Side-chain substitutions in a minibinder against UreE

A phenylalanine on a β-strand, with an arginine close by, marks this site on the urease accessory protein UreE from Alteromonas mediterranea. The binder facing it is a helical minibinder of 90 residues. Every structure and change in binding described here is a computational prediction, not an experimental observation.

Target sequence: MLLAYTRLSHIHGNIDDSITLDHDTRKKARIKSTTDTGIDIGVFLERGHPLLVGEILKTECGKFIVVKGKAEDVATAIADDWLSFSKICYHLGNRHTSLQIGERWVRFKPDHVLEELAENYGLSINKTPAVFEPESGAYGKSGHNHGHSHSHED

Starting binder: GWQELGRETTALFDENFEDFAEARVKFQDKEFSRALDALANAYFDFLDNEEALEEAGEKEYNGAVIRALMNFRAALYRAMRLLEELKRAQ

Here is the predicted structure of the unmutated complex.
Amino acid sequence: MLLAYTRLSHIHGNIDDSITLDHDTRKKARIKSTTDTGIDIGVFLERGHPLLVGEILKTECGKFIVVKGKAEDVATAIADDWLSFSKICYHLGNRHTSLQIGERWVRFKPDHVLEELAENYGLSINKTPAVFEPESGAYGKSGHNHGHSHSHED
Amino acid sequence: GWQELGRETTALFDENFEDFAEARVKFQDKEFSRALDALANAYFDFLDNEEALEEAGEKEYNGAVIRALMNFRAALYRAMRLLEELKRAQ
């Protein structure tokens, strides 16, 4: 098993491998997974600092492993105008929804209530699987979200 | 109870994590490195057993979870002992 204790934002060398992780897994401080070339890896990072897509793990043996996002079930709500977009961002934010925010689109975990809300503001829902990279939020990293989500302590 | 012991063992691992990571790099000791690999495997085996219990809707630790917890504890205390020996020999 490869062990990774260090994350980097950038390197000047070559990437040796990649690891493809969904959002819920990238939030964990302790990750057991398999690299994209089939090598078992254990990731041990400081709690409260989720892995970001594009960050680089350095293994104990000196390999560099780039973090990729795994496409997952999401709802992407697309607005035709900035006012509708602004209103939906306000209302979804007010519900403390984890949102990925782009230019006149928002992305969130599929939820019938939130999808209907977005449609009521005139947004079009696209259910195509995609990489989910929600905003970090005003409360900082995972510390405010109780850290021990539905996966209890993972 | 068993679940409290699981939380206490996990907290002890977290308290020592930075020392383990630093010592692996600093000392380059093969026995200690193998002990850390064994500890990592035992920890993830314990987490897998806890997850399986939760997915089954059970609240009480069963024999498989307890065994995994005991293996995790044994690996943790061994890694802690070896680290103490390395620090003392410095």

Both chains have a Phe44, so keep the two apart. At the start, binder Phe13 and Phe17 on helix 1 and Tyr43 and Phe44 on helix 2 gather around target Phe44. Binder Asp14 forms salt bridges with target Arg30 and Arg47, and binder Asp48 with target Lys32. Each design is built on and compared with the best so far, called the reference.

1. Glu50Val, on helix 2, is predicted to be neutral. Neither side chain keeps a contact with UreE. The binder shifts, with its Phe17 leaving target Tyr5 for Arg30 and Leu45 and its Glu18 approaching the like-charged target Glu46. The rearrangement brings no net gain, and the starting binder remains the reference.

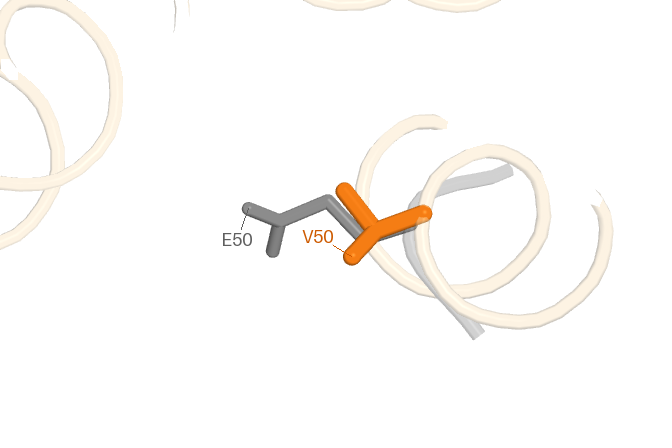
Glu50Val with the old binder laid onto the new pose, old side chain gray and new orange; target residues, blue in close-ups, are too distant to appear here. Throughout, dashed lines are the polar contacts of just the one model drawn; a bond that most other predictions lack is treated as absent in the text.

2. Asp48Glu leaves predicted affinity about the same. The longer acid keeps the salt bridge to target Lys32 and also rests against that lysine. Either carboxylate apparently reaches it well enough, and the substitution is not kept.

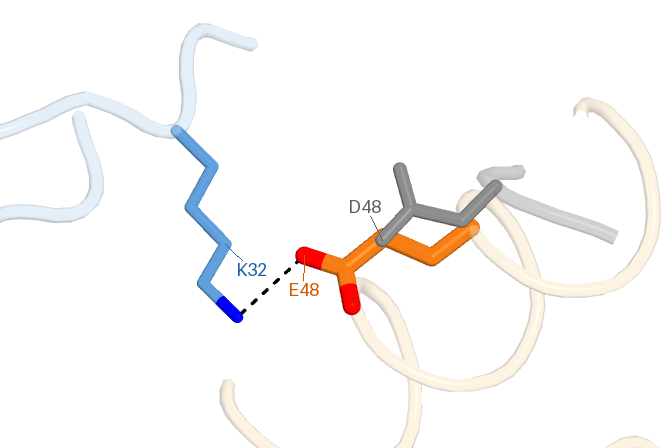
Asp48Glu beside target Lys32.

3. With Phe44Val, predicted affinity decreases sharply. The binder's ring lies across target Arg30, Ile31, Lys32, Gly42 and Phe44, whereas the valine design has no reliable placement on UreE. A short, branched side chain probably cannot cover this stretch of backbone and side-chain carbon. Phenylalanine stays.

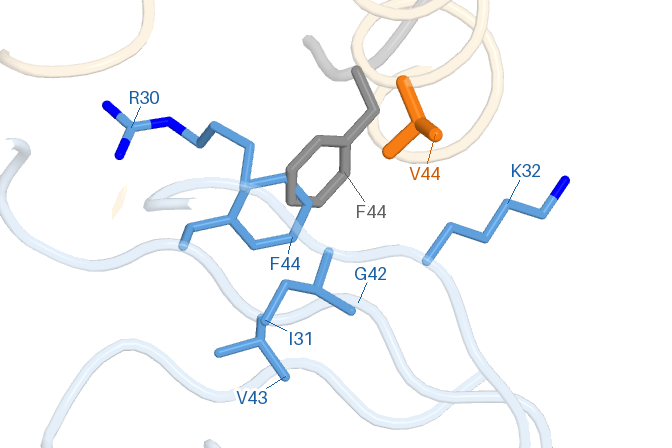
Binder Phe44Val with target Arg30, Ile31, Lys32, Gly42, Val43 and Phe44.

4. Asp37Tyr is computed to be neither favorable nor unfavorable. On helix 2, the aspartate only grazes target Leu3, while tyrosine lies against Met1 and Leu3 and hydrogen bonds to the Met1 backbone. Elsewhere, binder Ala21 loses target Tyr5. A better-connected side chain need not make a better design, and the reference stands.

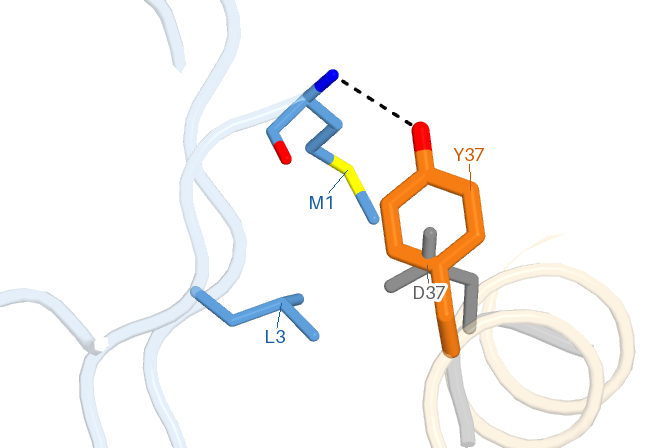
Asp37Tyr near target Met1 and Leu3.

5. Asp48Gln gives an equally good predicted binder. Removing the charge breaks the salt bridge to target Lys32, and glutamine finds no lasting partner. Together with the glutamate result, this suggests that the bridge contributes little, as is common for ion pairs exposed to water. Asp48 is retained.

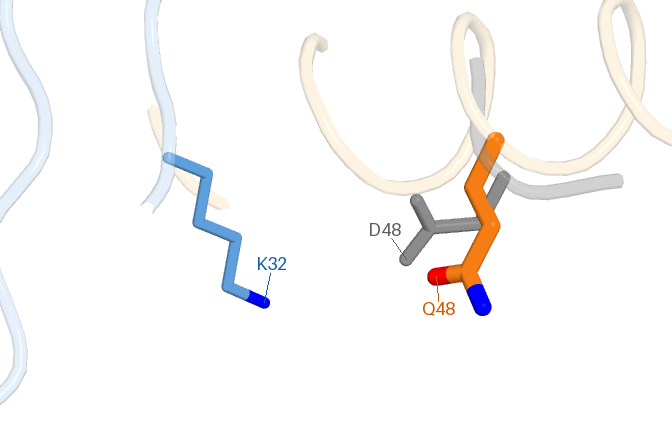
Asp48Gln beside target Lys32.

6. Asp14Gly is predicted to be strongly deleterious. The helix 1 aspartate pairs with target Arg30 and Arg47, and with glycine the position of the binder becomes uncertain. Glycine removes the charge, leaves nothing to rest against the arginines and tends to loosen helices, so any of these could contribute. The design is dropped.

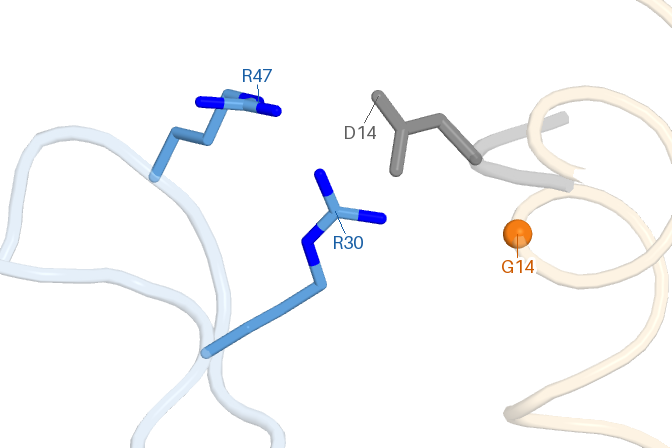
Asp14Gly with target Arg30 and Arg47.

7. Arg24Ile leaves the modelled interface about as good as before. The helix 1 arginine only brushes target Leu3 and Glu60, while isoleucine settles against Tyr5 and Glu60. Binder Phe13 and Phe17 also reach target Arg30. The contacts do not explain why this extra packing brings nothing, and the reference is unchanged.

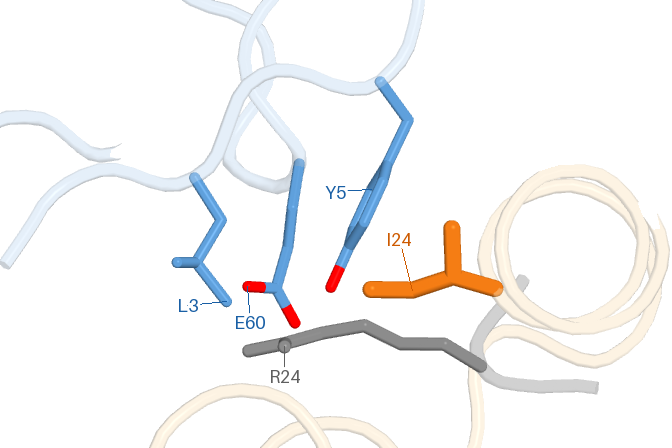
Arg24Ile among target Leu3, Tyr5 and Glu60.

8. Phe44Lys makes a far poorer predicted binder and is discarded. Without the ring spanning the target's Arg30 to Lys32 strand and Phe44, no dependable binding mode emerges. Lysine is long but lacks a flat face, and its charge is likely unwelcome near those basic residues. Since uncharged valine also fails, loss of the ring is the simplest shared explanation.

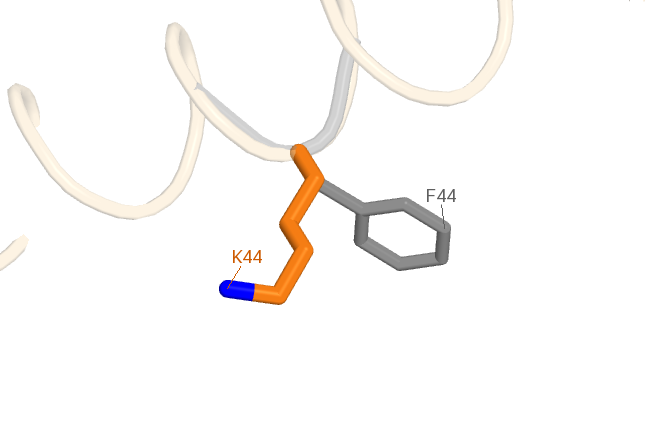
Binder Phe44Lys with the old binder laid onto the new pose and no target residue near enough to draw.

9. With Trp2Met, predicted affinity increases greatly, and this design becomes the reference. Neither residue, at the start of helix 1, holds a contact with UreE. The new contacts are on helix 2, where binder Asp37 hydrogen bonds to the backbone of target Met1 and binder Ala40 touches that methionine. An indirect effect on how the helices sit is possible, but the contacts do not establish a cause.

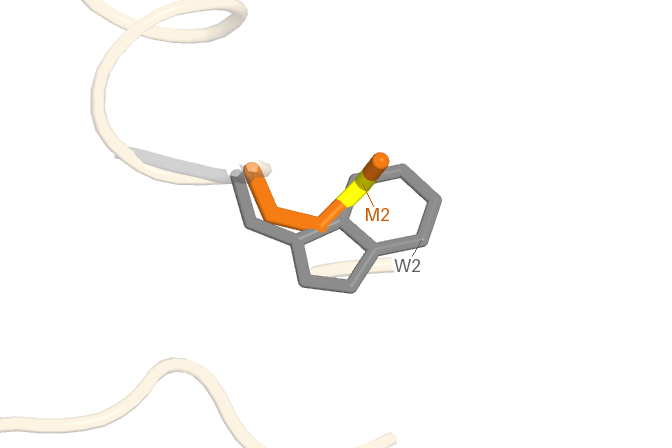
Trp2Met with the old binder laid onto the new pose and no target residue within drawing range.

10. Ala40Val is predicted to be beneficial and is carried forward. Alanine reaches only target Met1, whereas valine meets Met1, Leu3 and Phe44. Its extra methyl groups plausibly fill space on this hydrophobic patch. The gain comes even though binder Asp37 loses its hydrogen bond and binder Phe44 no longer touches target Gly42.

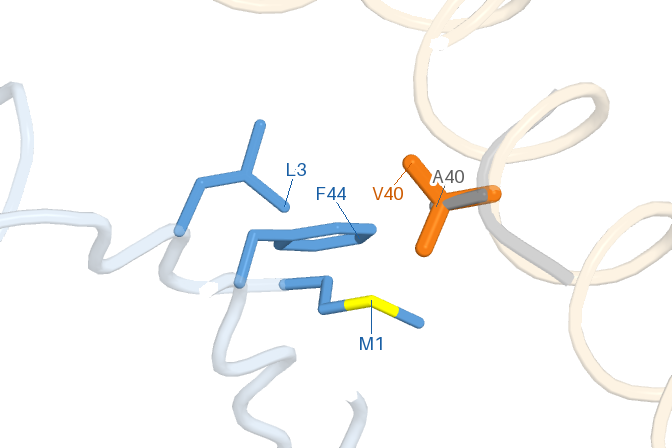
Ala40Val with target Met1, Leu3 and Phe44.

11. Asp48Glu, now on the Trp2Met/Ala40Val reference, is again computed to be neutral. In this background neither acid engages UreE consistently, which supports the idea that the bridge to target Lys32 is dispensable. Binder Asp37 regains its hydrogen bond to target Met1 without evident benefit, and the substitution is left out.

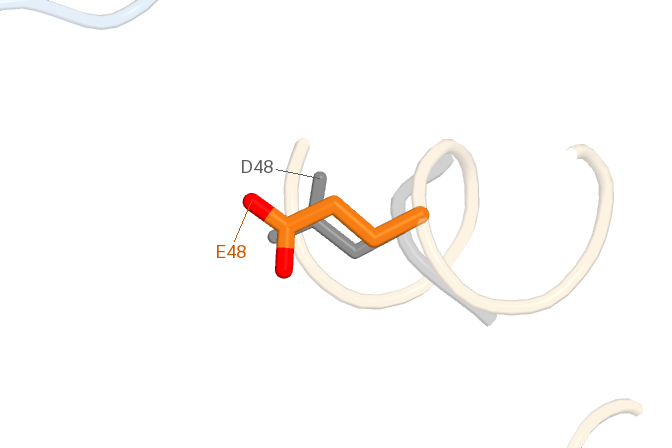
Asp48Glu, with no target residue close enough to show.

12. Glu22Ala/Val25Ala makes no appreciable difference to predicted affinity. On helix 1, position 22 gives up a marginal contact with target Tyr5, and position 25 goes from resting on target Glu60 to skimming it. Binder Glu51 gains a salt bridge to target Lys28. The losses may be minor or compensated, and neither substitution is kept.

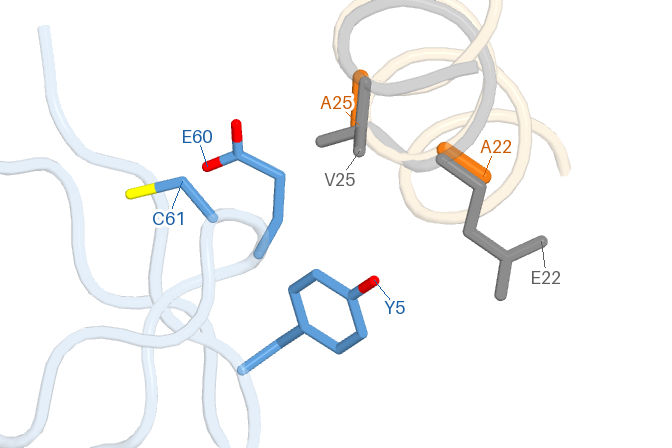
Glu22Ala/Val25Ala with target Tyr5, Glu60 and Cys61.

13. With Tyr43Arg, the modelled interface deteriorates severely. The tyrosine hydrogen bonds to target Arg30 and lies against both Arg30 and Phe44. Arginine loses these contacts and brings a positive charge close to target Arg30 and Arg47. Lost packing and repulsion probably act together, so Tyr43 stays.

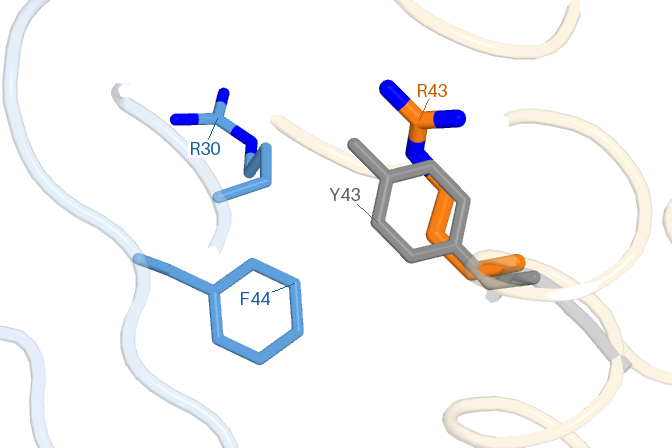
Tyr43Arg with target Arg30 and Phe44.

14. Arg24Lys/Leu53Ala is computed to be favorable and becomes the reference. By this stage binder Arg24 has a salt bridge to target Glu60 and a hydrogen bond to the Met1 backbone. Lysine keeps both, but leans on Glu60 instead of Leu3. Position 53, on helix 2, has no persistent target contact as leucine or alanine. Crediting the lysine is tempting, but neither substitution is tested alone, and Trp2Met shows that residues off the interface can matter.

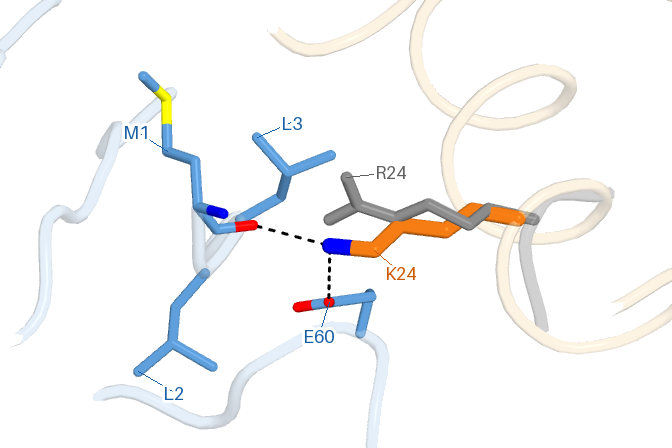
Arg24Lys with target Met1, Leu2, Leu3 and Glu60.

15. Asp14Tyr gives a slightly poorer predicted binder and is not adopted. The salt bridge to target Arg30 is replaced by packing against the same arginine, and binder Val25 picks up target Cys61. The penalty is much smaller than for glycine, although the background differs. A side chain that covers Arg30 seems able to make up for much of the lost ion pair.

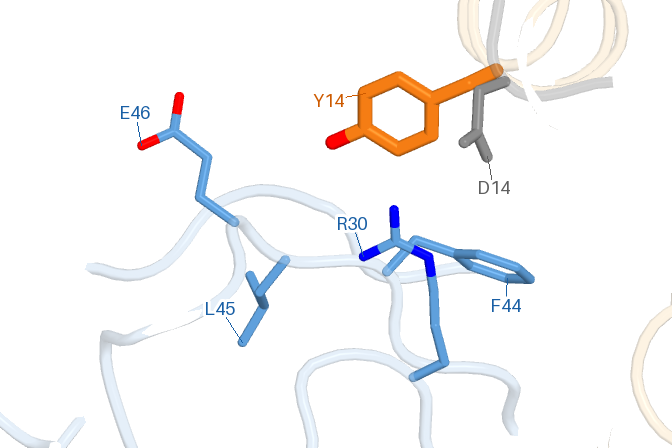
Asp14Tyr with target Arg30, Phe44, Leu45 and Glu46.

16. Glu51Tyr is predicted to be neutral. The helix 2 glutamate has only a glancing contact with target Lys28, and tyrosine forms no stable one. Binder Asp37 again recovers its hydrogen bond to target Met1. Position 51 appears peripheral, and the reference holds.

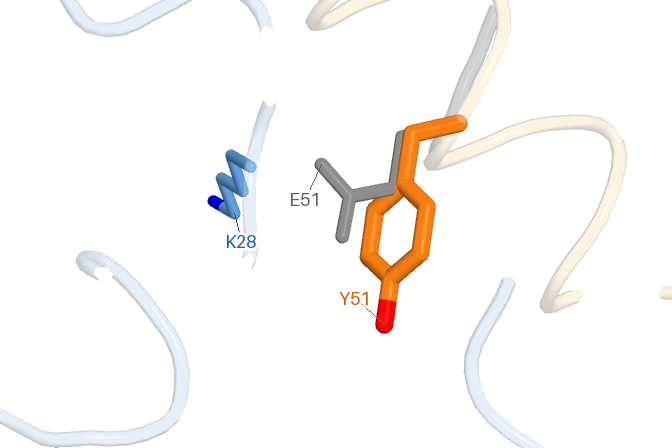
Glu51Tyr near target Lys28.

The best design overall is design 14, carrying Trp2Met/Arg24Lys/Ala40Val/Leu53Ala. It is a far better predicted binder than the start, and its interface is modelled with confidence.

Final binder: GMQELGRETTALFDENFEDFAEAKVKFQDKEFSRALDALVNAYFDFLDNEEAAEEAGEKEYNGAVIRALMNFRAALYRAMRLLEELKRAQ

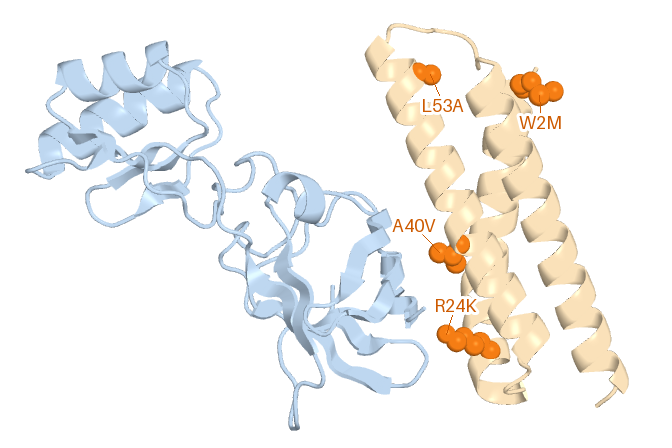
The whole final complex, with UreE pale blue, the binder pale orange and the side chains that differ from the start as orange spheres.

For this target, the predictions favor an aromatic cluster around target Phe44 and Arg30. Keep a broad ring at binder position 44, and a tyrosine at 43 that can both pack and hydrogen bond. Binder Phe13 and Phe17 complete the cluster, though neither is varied here. At binder position 40, valine is favored over alanine against target Met1 and Phe44.

Around that core, the predictions favor aspartate at binder position 14, facing target Arg30, with tyrosine only slightly behind. Binder Lys24 suits target Glu60 and the Met1 backbone, but its benefit is seen only together with Ala53, and isoleucine is tolerated there in the starting background. Away from the interface, methionine is strongly preferred to tryptophan at binder position 2.

Avoid valine or lysine at binder position 44, glycine at 14, and a positive charge at 43 beside the target's arginines. The substitutions tried at binder positions 22, 25, 37, 48, 50 and 51 leave predicted affinity essentially where it is.